# A nanobody against the oxaloacetate decarboxylase alpha chain

A tyrosine on a β-strand is the most distinctive residue of this site on the oxaloacetate decarboxylase alpha chain, offering both an aromatic face and a hydroxyl group. The surface around it includes neighbouring strands, loops and a short helical stretch. All structures and binding effects described here were computed rather than measured, and the predictions may be mistaken.

The target sequence, possibly a single domain of the protein: MSNKVETLGPVIGAFLKYEATPLTRVAATAAKGTKAGTFVDAPLRDGKKLLALTDEDGGKVLVQPHNCVIDLSLVKAADVNAAASTGGNLEGLKKDGDPYGIVYQGTPQA

The starting nanobody: EVQLVESGGGLVQAGGSLRLSCVASGITVELNFMAWYRQPPGNERDWVATIHEGRTFYADSVKGRFTVSRDNAKNTLYLQMNSLEPEDTATYYCWDGGNPIWGQGTLVTVSS

Predicted structure:
Amino acid sequence: MSNKVETLGPVIGAFLKYEATPLTRVAATAAKGTKAGTFVDAPLRDGKKLLALTDEDGGKVLVQPHNCVIDLSLVKAADVNAAASTGGNLEGLKKDGDPYGIVYQGTPQA
Amino acid sequence: EVQLVESGGGLVQAGGSLRLSCVASGITVELNFMAWYRQPPGNERDWVATIHEGRTFYADSVKGRFTVSRDNAKNTLYLQMNSLEPEDTATYYCWDGGNPIWGQGTLVTVSS
């Protein structure tokens, strides 16, 4: 860990409000330049997407695939709509998370 | 083997209250990420409330009216539902995140 204090706490805490355990966090493949608060592919989730908790570094972002509460208040509504596997809306995204204990809360930004 | 058995559902008038119970076996309710979901007739299952290690979270539609809690000695999860509205009519399910499984559900019908 360098002396960069901004790394995991403030950015992750902006989106990840609670998790059962950090032991289930996963580094997911992401395109260069992917920003925290956008959605990335999660192949082991039947094509469903997960929220990037960090900016891309080395081709990876951090995600929490299990048992967590995600705040969407800093996430763009268009990104929520695009990420939903069905419905193209927040309700569809919430349904995507249900089998994995991923709870989405908050109102996405217009 | 993990089993979740919901109970306490029934018919209640709008404005009334009910307490749902979920008796668990094969897991320890105190330690697990536990939740309540509900499925309104003809609709998909919706998240209601989550509890883990004393932290609780609620869907906006139930916040202030519903309280999730547990009795660790009885290995039981509760959902206290107050100020019930017809829109709360649904089958309510207990959910365990340690082994992602659903209970059998208990029907709540809120009449206007």

Residues are numbered sequentially along each chain, not by an antibody scheme.

In the starting model, binder Phe33 in CDR1 and His52, Arg55 and Phe57 in CDR2 gathered around that tyrosine, target Tyr18. CDR3 lay against target Asn67, Tyr100 and Gly101, while the framework met target Lys95, Asp98, Val103 and Gln105. A script chose the replacements, which are all in the binder. Each variant was made from, and compared with, the best design so far, called the current lead.

## Gly98→Asn and Pro100→Arg

Together, Gly98→Asn and Pro100→Arg in CDR3 were expected to help binding. Gly98 had made no lasting contact, and asparagine only brushed target Asn67. Pro100 had grazed target Pro99, whereas arginine lay against target Tyr100. A long side chain ending in a flat, charged group suits an aromatic neighbour, although the two replacements could not be credited separately. This variant became the current lead.

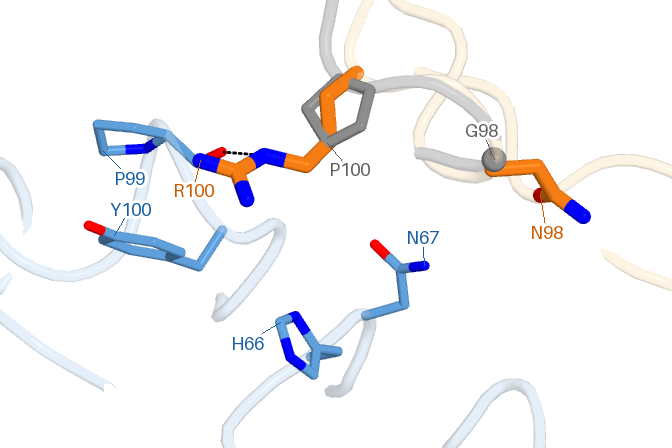
Binder Pro100→Arg and Gly98→Asn beside target His66, Asn67, Pro99 and Tyr100, with old side chains in gray, new ones in orange and target residues in blue. Each close-up shows one of several predicted models, with close polar atoms joined by dashes; the discussion ignores those that don't recur across predictions.

## Asn99→Thr

Asn99→Thr, between those two CDR3 positions, was expected to help greatly. Neither residue made sustained contact with the target, so the contacts did not explain the gain. Threonine branches close to the backbone and may have favored a useful loop shape. It was carried forward into the new lead.

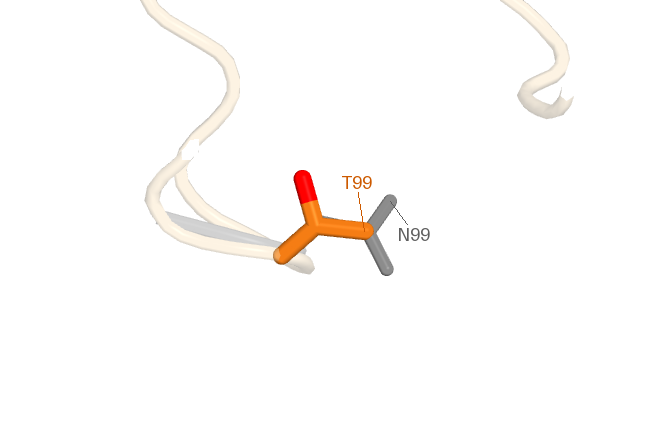
Binder Asn99→Thr, with no target residue close enough to be drawn.

## Tyr58→Arg and Trp95→Ile

Pairing Tyr58→Arg in CDR2 with Trp95→Ile in CDR3 was expected to hurt badly. Tyr58 had formed a backbone hydrogen bond with target Gln105, and Trp95 had rested on target Gly101. The variant could not be placed reliably on the target. Glycine leaves an exposed patch of backbone that a broad ring may cover better than isoleucine, but either replacement could have been responsible.

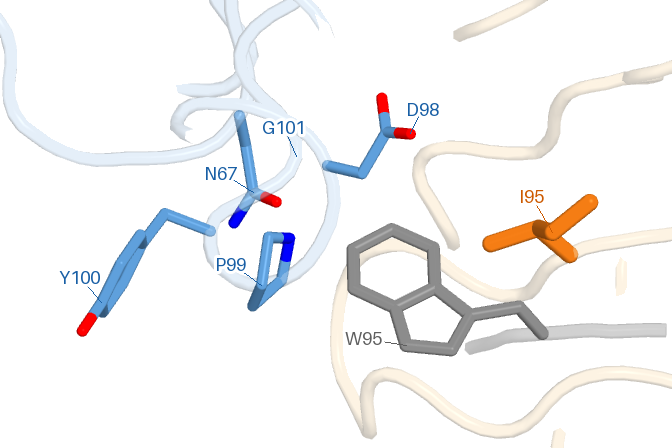
Binder Trp95→Ile near target Asn67, Asp98, Pro99, Tyr100 and Gly101.

## Phe33→Ser

Phe33→Ser in CDR1 was expected to do severe harm on its own. The phenyl ring had bridged target Tyr18, Ala20 and Asn67, and with serine no dependable complex emerged. Such a small, polar side chain probably left the space between these residues unfilled.

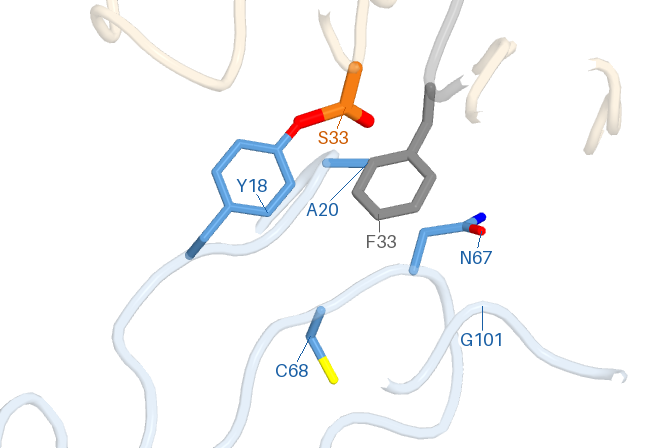
Binder Phe33→Ser among target Tyr18, Ala20, Asn67, Cys68 and Gly101.

## Phe57→Leu and Arg100→Lys

Phe57→Leu in CDR2 and Arg100→Lys in CDR3 were together expected to hurt a great deal. Phe57 had lain against target Tyr18 and Val69. In the current lead, Arg100 touched target Tyr100 and hydrogen-bonded to target His66, despite the nearby positive charge of target Arg45. The variant's placement was uncertain. Leucine preserves hydrophobicity and lysine preserves charge, but each gives up a flat group, which may have mattered at either position.

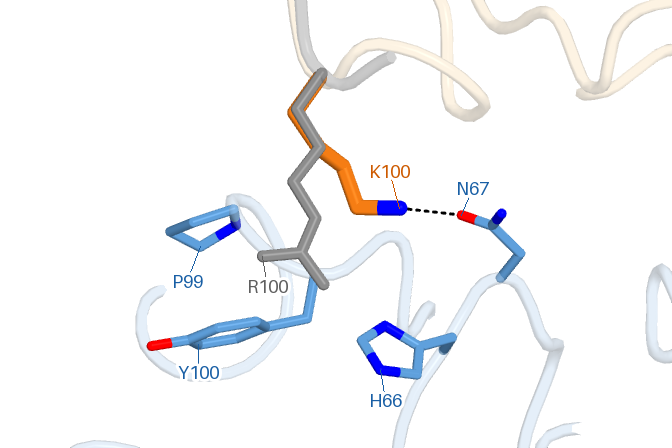
Binder Arg100→Lys near target His66, Asn67, Pro99 and Tyr100.

## Thr50→Asp and Arg100→Tyr

For Thr50→Asp in CDR2 with Arg100→Tyr in CDR3, the expectation was that binding would be badly hurt. Thr50 had only skimmed target Val103, and no credible arrangement showed what either new residue did. Aspartate may have put a poorly solvated charge beside that valine. Tyrosine, although flat, may have been unable to reproduce arginine's reach to both target His66 and Tyr100.

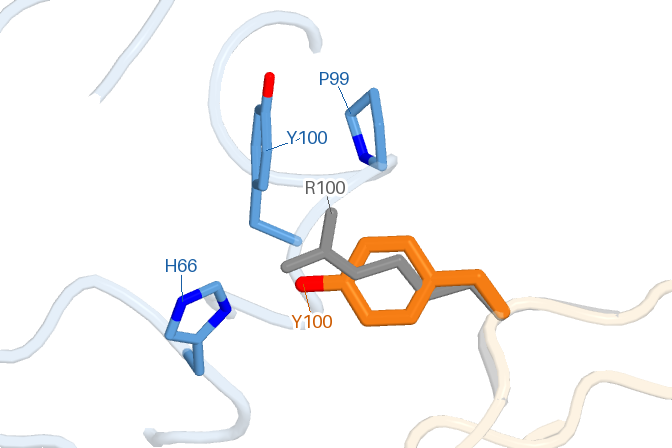
Binder Arg100→Tyr, laid onto the earlier design's pose, with target His66, Pro99 and Tyr100.

## Arg100→Val

Arg100→Val alone was expected to hurt substantially. Valine lost the hydrogen bond to target His66 and the contact with target Tyr100, merely grazing target Pro99, and the nanobody settled in a different position. The replacement also removed the positive charge near target Arg45. By inference, arginine's reach and hydrogen bonding were worth more than any repulsion it caused.

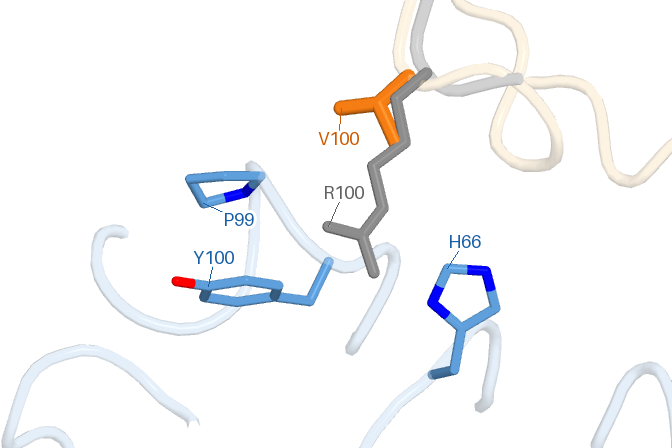
Binder Arg100→Val beside target His66, Pro99 and Tyr100.

## His52→Ile and Gly97→Ser

Considerable harm was expected from His52→Ile in CDR2 combined with Gly97→Ser in CDR3. His52 had nestled against target Tyr18 and Ala20, hydrogen-bonding to Tyr18 through both backbone and side-chain interactions. Gly97 had made a backbone hydrogen bond with target Asn67. The variant had no trustworthy docked structure. Isoleucine's side chain cannot form hydrogen bonds, and serine may have crowded a close backbone approach, but their effects were not separated.

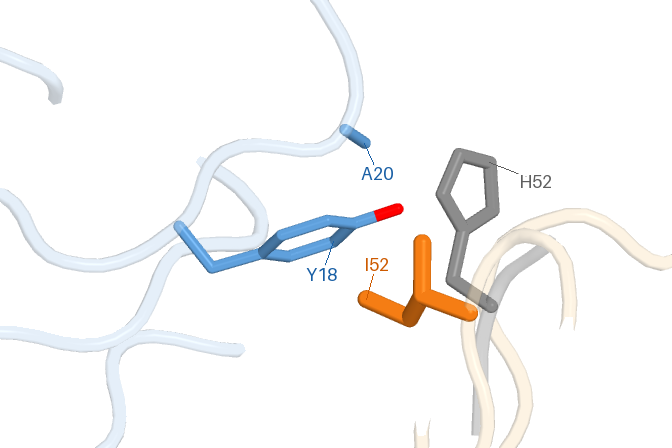
Binder His52→Ile, laid onto the earlier design's pose, with target Tyr18 and Ala20.

## Glu53→Arg and Thr56→Ile

The CDR2 replacements Glu53→Arg and Thr56→Ile were jointly expected to help. Position 53 touched target Tyr18 only lightly before and after, and position 56 stayed off the target. Elsewhere, binder Phe33 gained a contact with target Gly101. The charge reversal or the more hydrophobic residue might have adjusted how the nanobody sat, though the local contacts offered no clear reason. Both replacements entered the current lead.

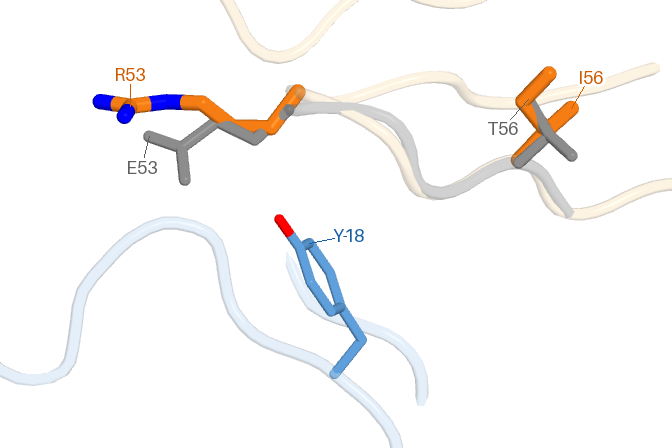
Binder Glu53→Arg and Thr56→Ile, shown with target Tyr18.

## Phe33→Gln

In CDR1, Phe33→Gln was expected to hurt heavily. The ring had by then spanned target Tyr18, Ala20, Asn67 and Gly101, whereas the glutamine variant had no well-defined place on the target. Glutamine is longer than serine but still polar, so the two results suggested a need for a broad, nonpolar surface here.

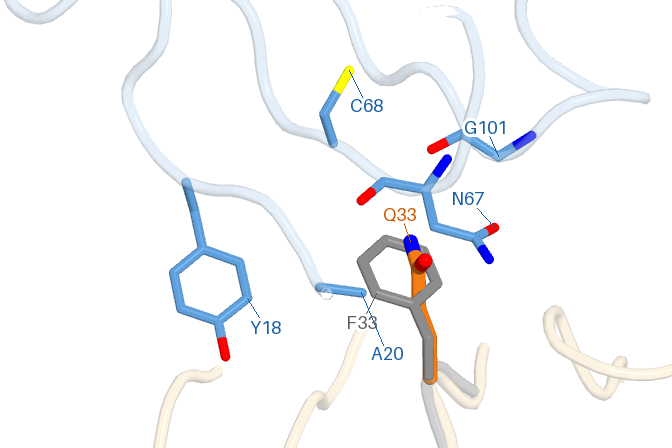
Binder Phe33→Gln, laid onto the earlier design's pose, with target Tyr18, Ala20, Asn67, Cys68 and Gly101.

## Tyr58→Ala and Gly97→Trp

With Tyr58→Ala in CDR2 and Gly97→Trp in CDR3, binding was expected to be hurt severely. The original residues had made backbone hydrogen bonds with target Gln105 and Asn67, respectively, and the new complex was too uncertain to interpret. Alanine could in principle keep such a bond. Fitting tryptophan where there had been no side chain seemed the likelier difficulty, though it was not tested alone.

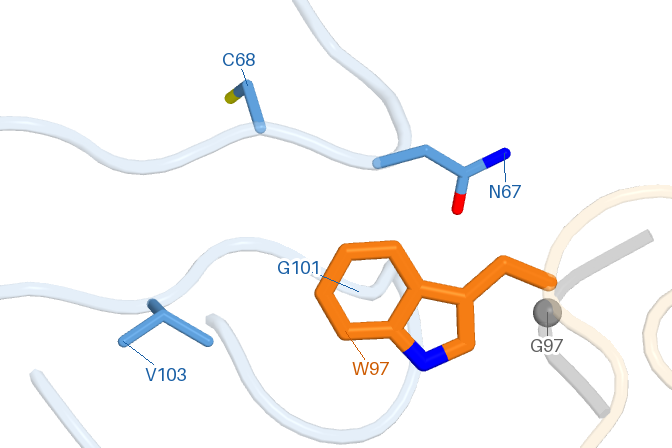
Binder Gly97→Trp near target Asn67, Cys68, Gly101 and Val103.

## Gly97→His and Asn98→Gln

The adjacent CDR3 replacements Gly97→His and Asn98→Gln were expected to hurt markedly. Both original residues had met target Asn67, glycine through its backbone hydrogen bond and asparagine only glancingly. No convincing binding arrangement remained. Enlarging both residues may have held the loop away from the target.

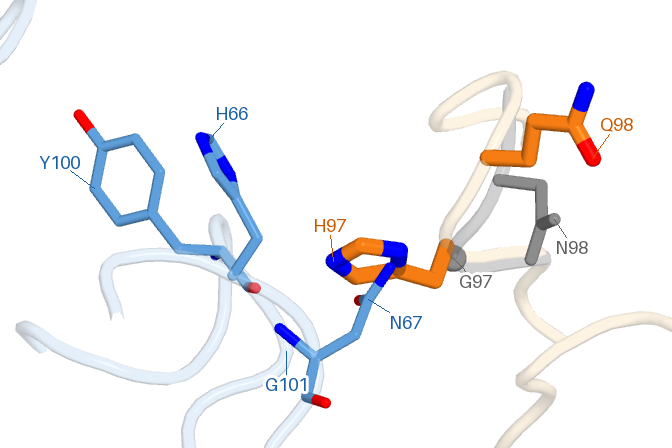
Binder Gly97→His and Asn98→Gln, laid onto the earlier design's pose, with target His66, Asn67, Tyr100 and Gly101.

## Trp95→Tyr and Gly97→Ala

Trp95→Tyr with Gly97→Ala, both in CDR3, was expected to hurt greatly. Tyrosine exchanged tryptophan's contact with target Gly101 for a hydrogen bond to the backbone of target Pro99, and framework Tyr37 gained one to target Asp98. Alanine lost the backbone bond to target Asn67 and only brushed that residue and Gly101. The new bonds apparently did not compensate, and even a methyl group at position 97 may have been too much.

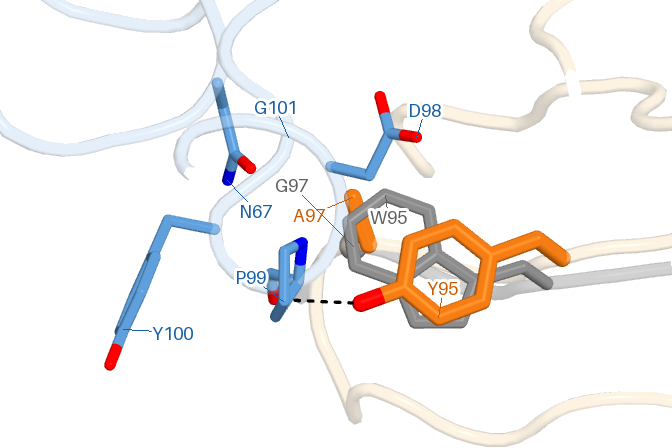
Binder Trp95→Tyr and Gly97→Ala beside target Asn67, Asp98, Pro99, Tyr100 and Gly101.

## Gly97→Val and Asn98→Arg

Introducing Gly97→Val and Asn98→Arg into CDR3 was expected to do serious harm. Where the lead had held this segment against target Asn67, the variant gave no reliable fit. Valine restricts the backbone, and arginine adds bulk and charge. Every side chain tried at position 97 had accompanied a large predicted loss, suggesting a need for glycine, although each came with a second replacement.

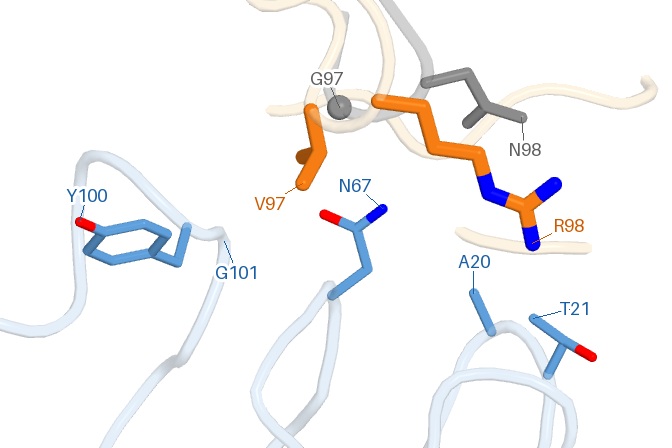
Binder Gly97→Val and Asn98→Arg, laid onto the earlier design's pose, with target Ala20, Thr21, Asn67, Tyr100 and Gly101.

## His52→Tyr

The single CDR2 replacement His52→Tyr was expected to hurt sharply. Histidine had fitted against target Tyr18 and Ala20 while hydrogen-bonding to Tyr18, but the tyrosine variant could not be positioned with any certainty. Tyrosine is also aromatic and polar, yet it is longer and carries its polar atom at the tip. Taken with the isoleucine variant, this suggested that both ring size and hydrogen-bond geometry mattered.

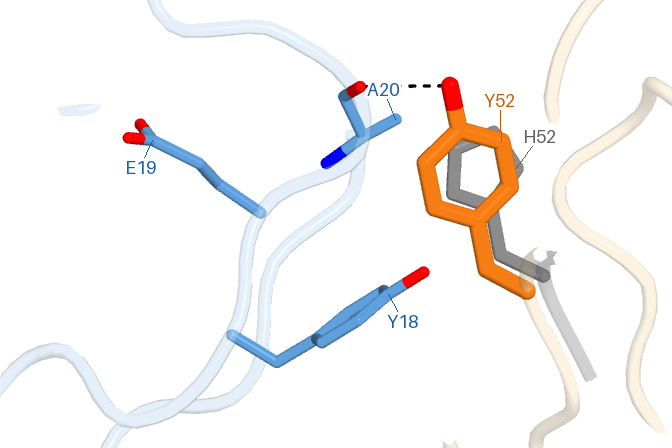
Binder His52→Tyr near target Tyr18, Glu19 and Ala20.

## Phe33→Trp and Phe57→Tyr

Phe33→Trp in CDR1 and Phe57→Tyr in CDR2 were together expected to hurt. Tryptophan kept target Tyr18, Ala20 and Asn67 and added Glu19 and Cys68, but lost Gly101. Tyrosine kept target Tyr18 and Val69 but lost the contact that Phe57 made with target Lys17 in the current lead. Binder Tyr58 also lost its backbone bond to target Gln105, and binder Arg100 no longer lay near target Arg45. The larger side chains seemed to be accommodated at a cost to the fit elsewhere.

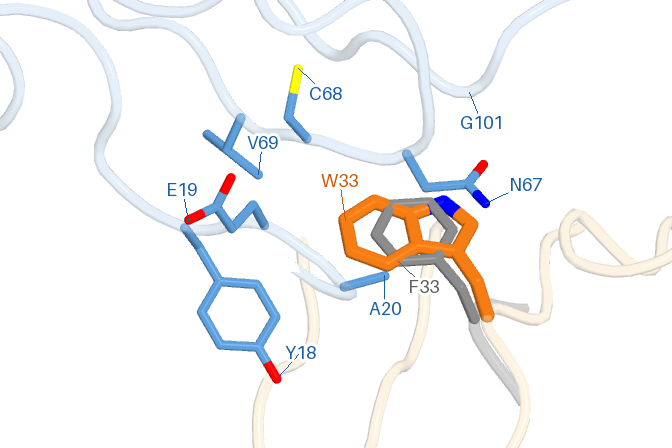
Binder Phe33→Trp among target Tyr18, Glu19, Ala20, Asn67, Cys68, Val69 and Gly101.

## Arg53→Gln and Arg100→Ile

Arg53→Gln in CDR2 with Arg100→Ile in CDR3 was expected to hurt considerably. Glutamine gave up a faint contact with target Tyr18. Isoleucine lost target His66 and Tyr100 and only skimmed Pro99, while binder Phe33 lost target Gly101. The resemblance to the valine variant pointed to position 100, although position 53 may have contributed.

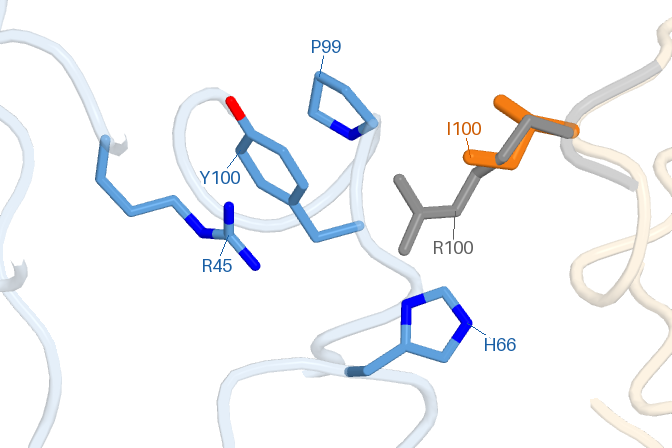
Binder Arg100→Ile beside target Arg45, His66, Pro99 and Tyr100.

## The resulting design

The best design carried Glu53→Arg, Thr56→Ile, Gly98→Asn, Asn99→Thr and Pro100→Arg, and was expected to bind far better than the starting nanobody.

Its sequence: EVQLVESGGGLVQAGGSLRLSCVASGITVELNFMAWYRQPPGNERDWVATIHRGRIFYADSVKGRFTVSRDNAKNTLYLQMNSLEPEDTATYYCWDGNTRIWGQGTLVTVSS

Its interface was modelled with confidence. In the framework, Tyr37 hydrogen-bonded to the backbone of target Asp98, and Trp47 rested against target Val103. Target Lys95 formed a salt bridge with binder Asp46 and a backbone hydrogen bond with binder Arg45.

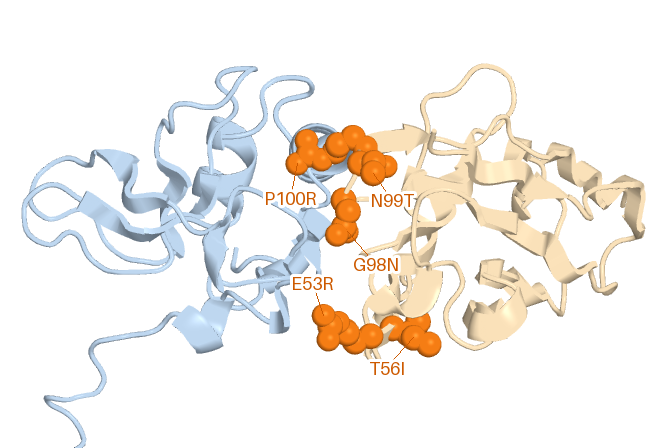
The whole final complex, with the target in pale blue, the binder in pale orange and the side chains that differ from the start as orange spheres.

## What this target wants from a binder

The predictions favored a close-fitting set of rings around target Tyr18: phenylalanine at binder position 33, histidine at 52 and, on evidence from paired replacements only, phenylalanine at 57. They argued against polar residues at 33 and tyrosine at 52, and enlarging both phenylalanines brought no benefit.

In CDR3, they favored arginine at 100, long enough to meet target Tyr100 and hydrogen-bond to His66, over short, branched hydrophobic residues. Glycine at 97 for the backbone bond to target Asn67 and tryptophan at 95 over target Gly101 appeared worth keeping, as did Tyr58 in CDR2, though none was tested alone.

Away from the main contacts, the predictions strongly favored threonine at 99, and supported Arg53 with Ile56 as a pair. Overall, they favored refining the loops around the central contacts and avoiding replacements that hollowed out or crowded those contacts.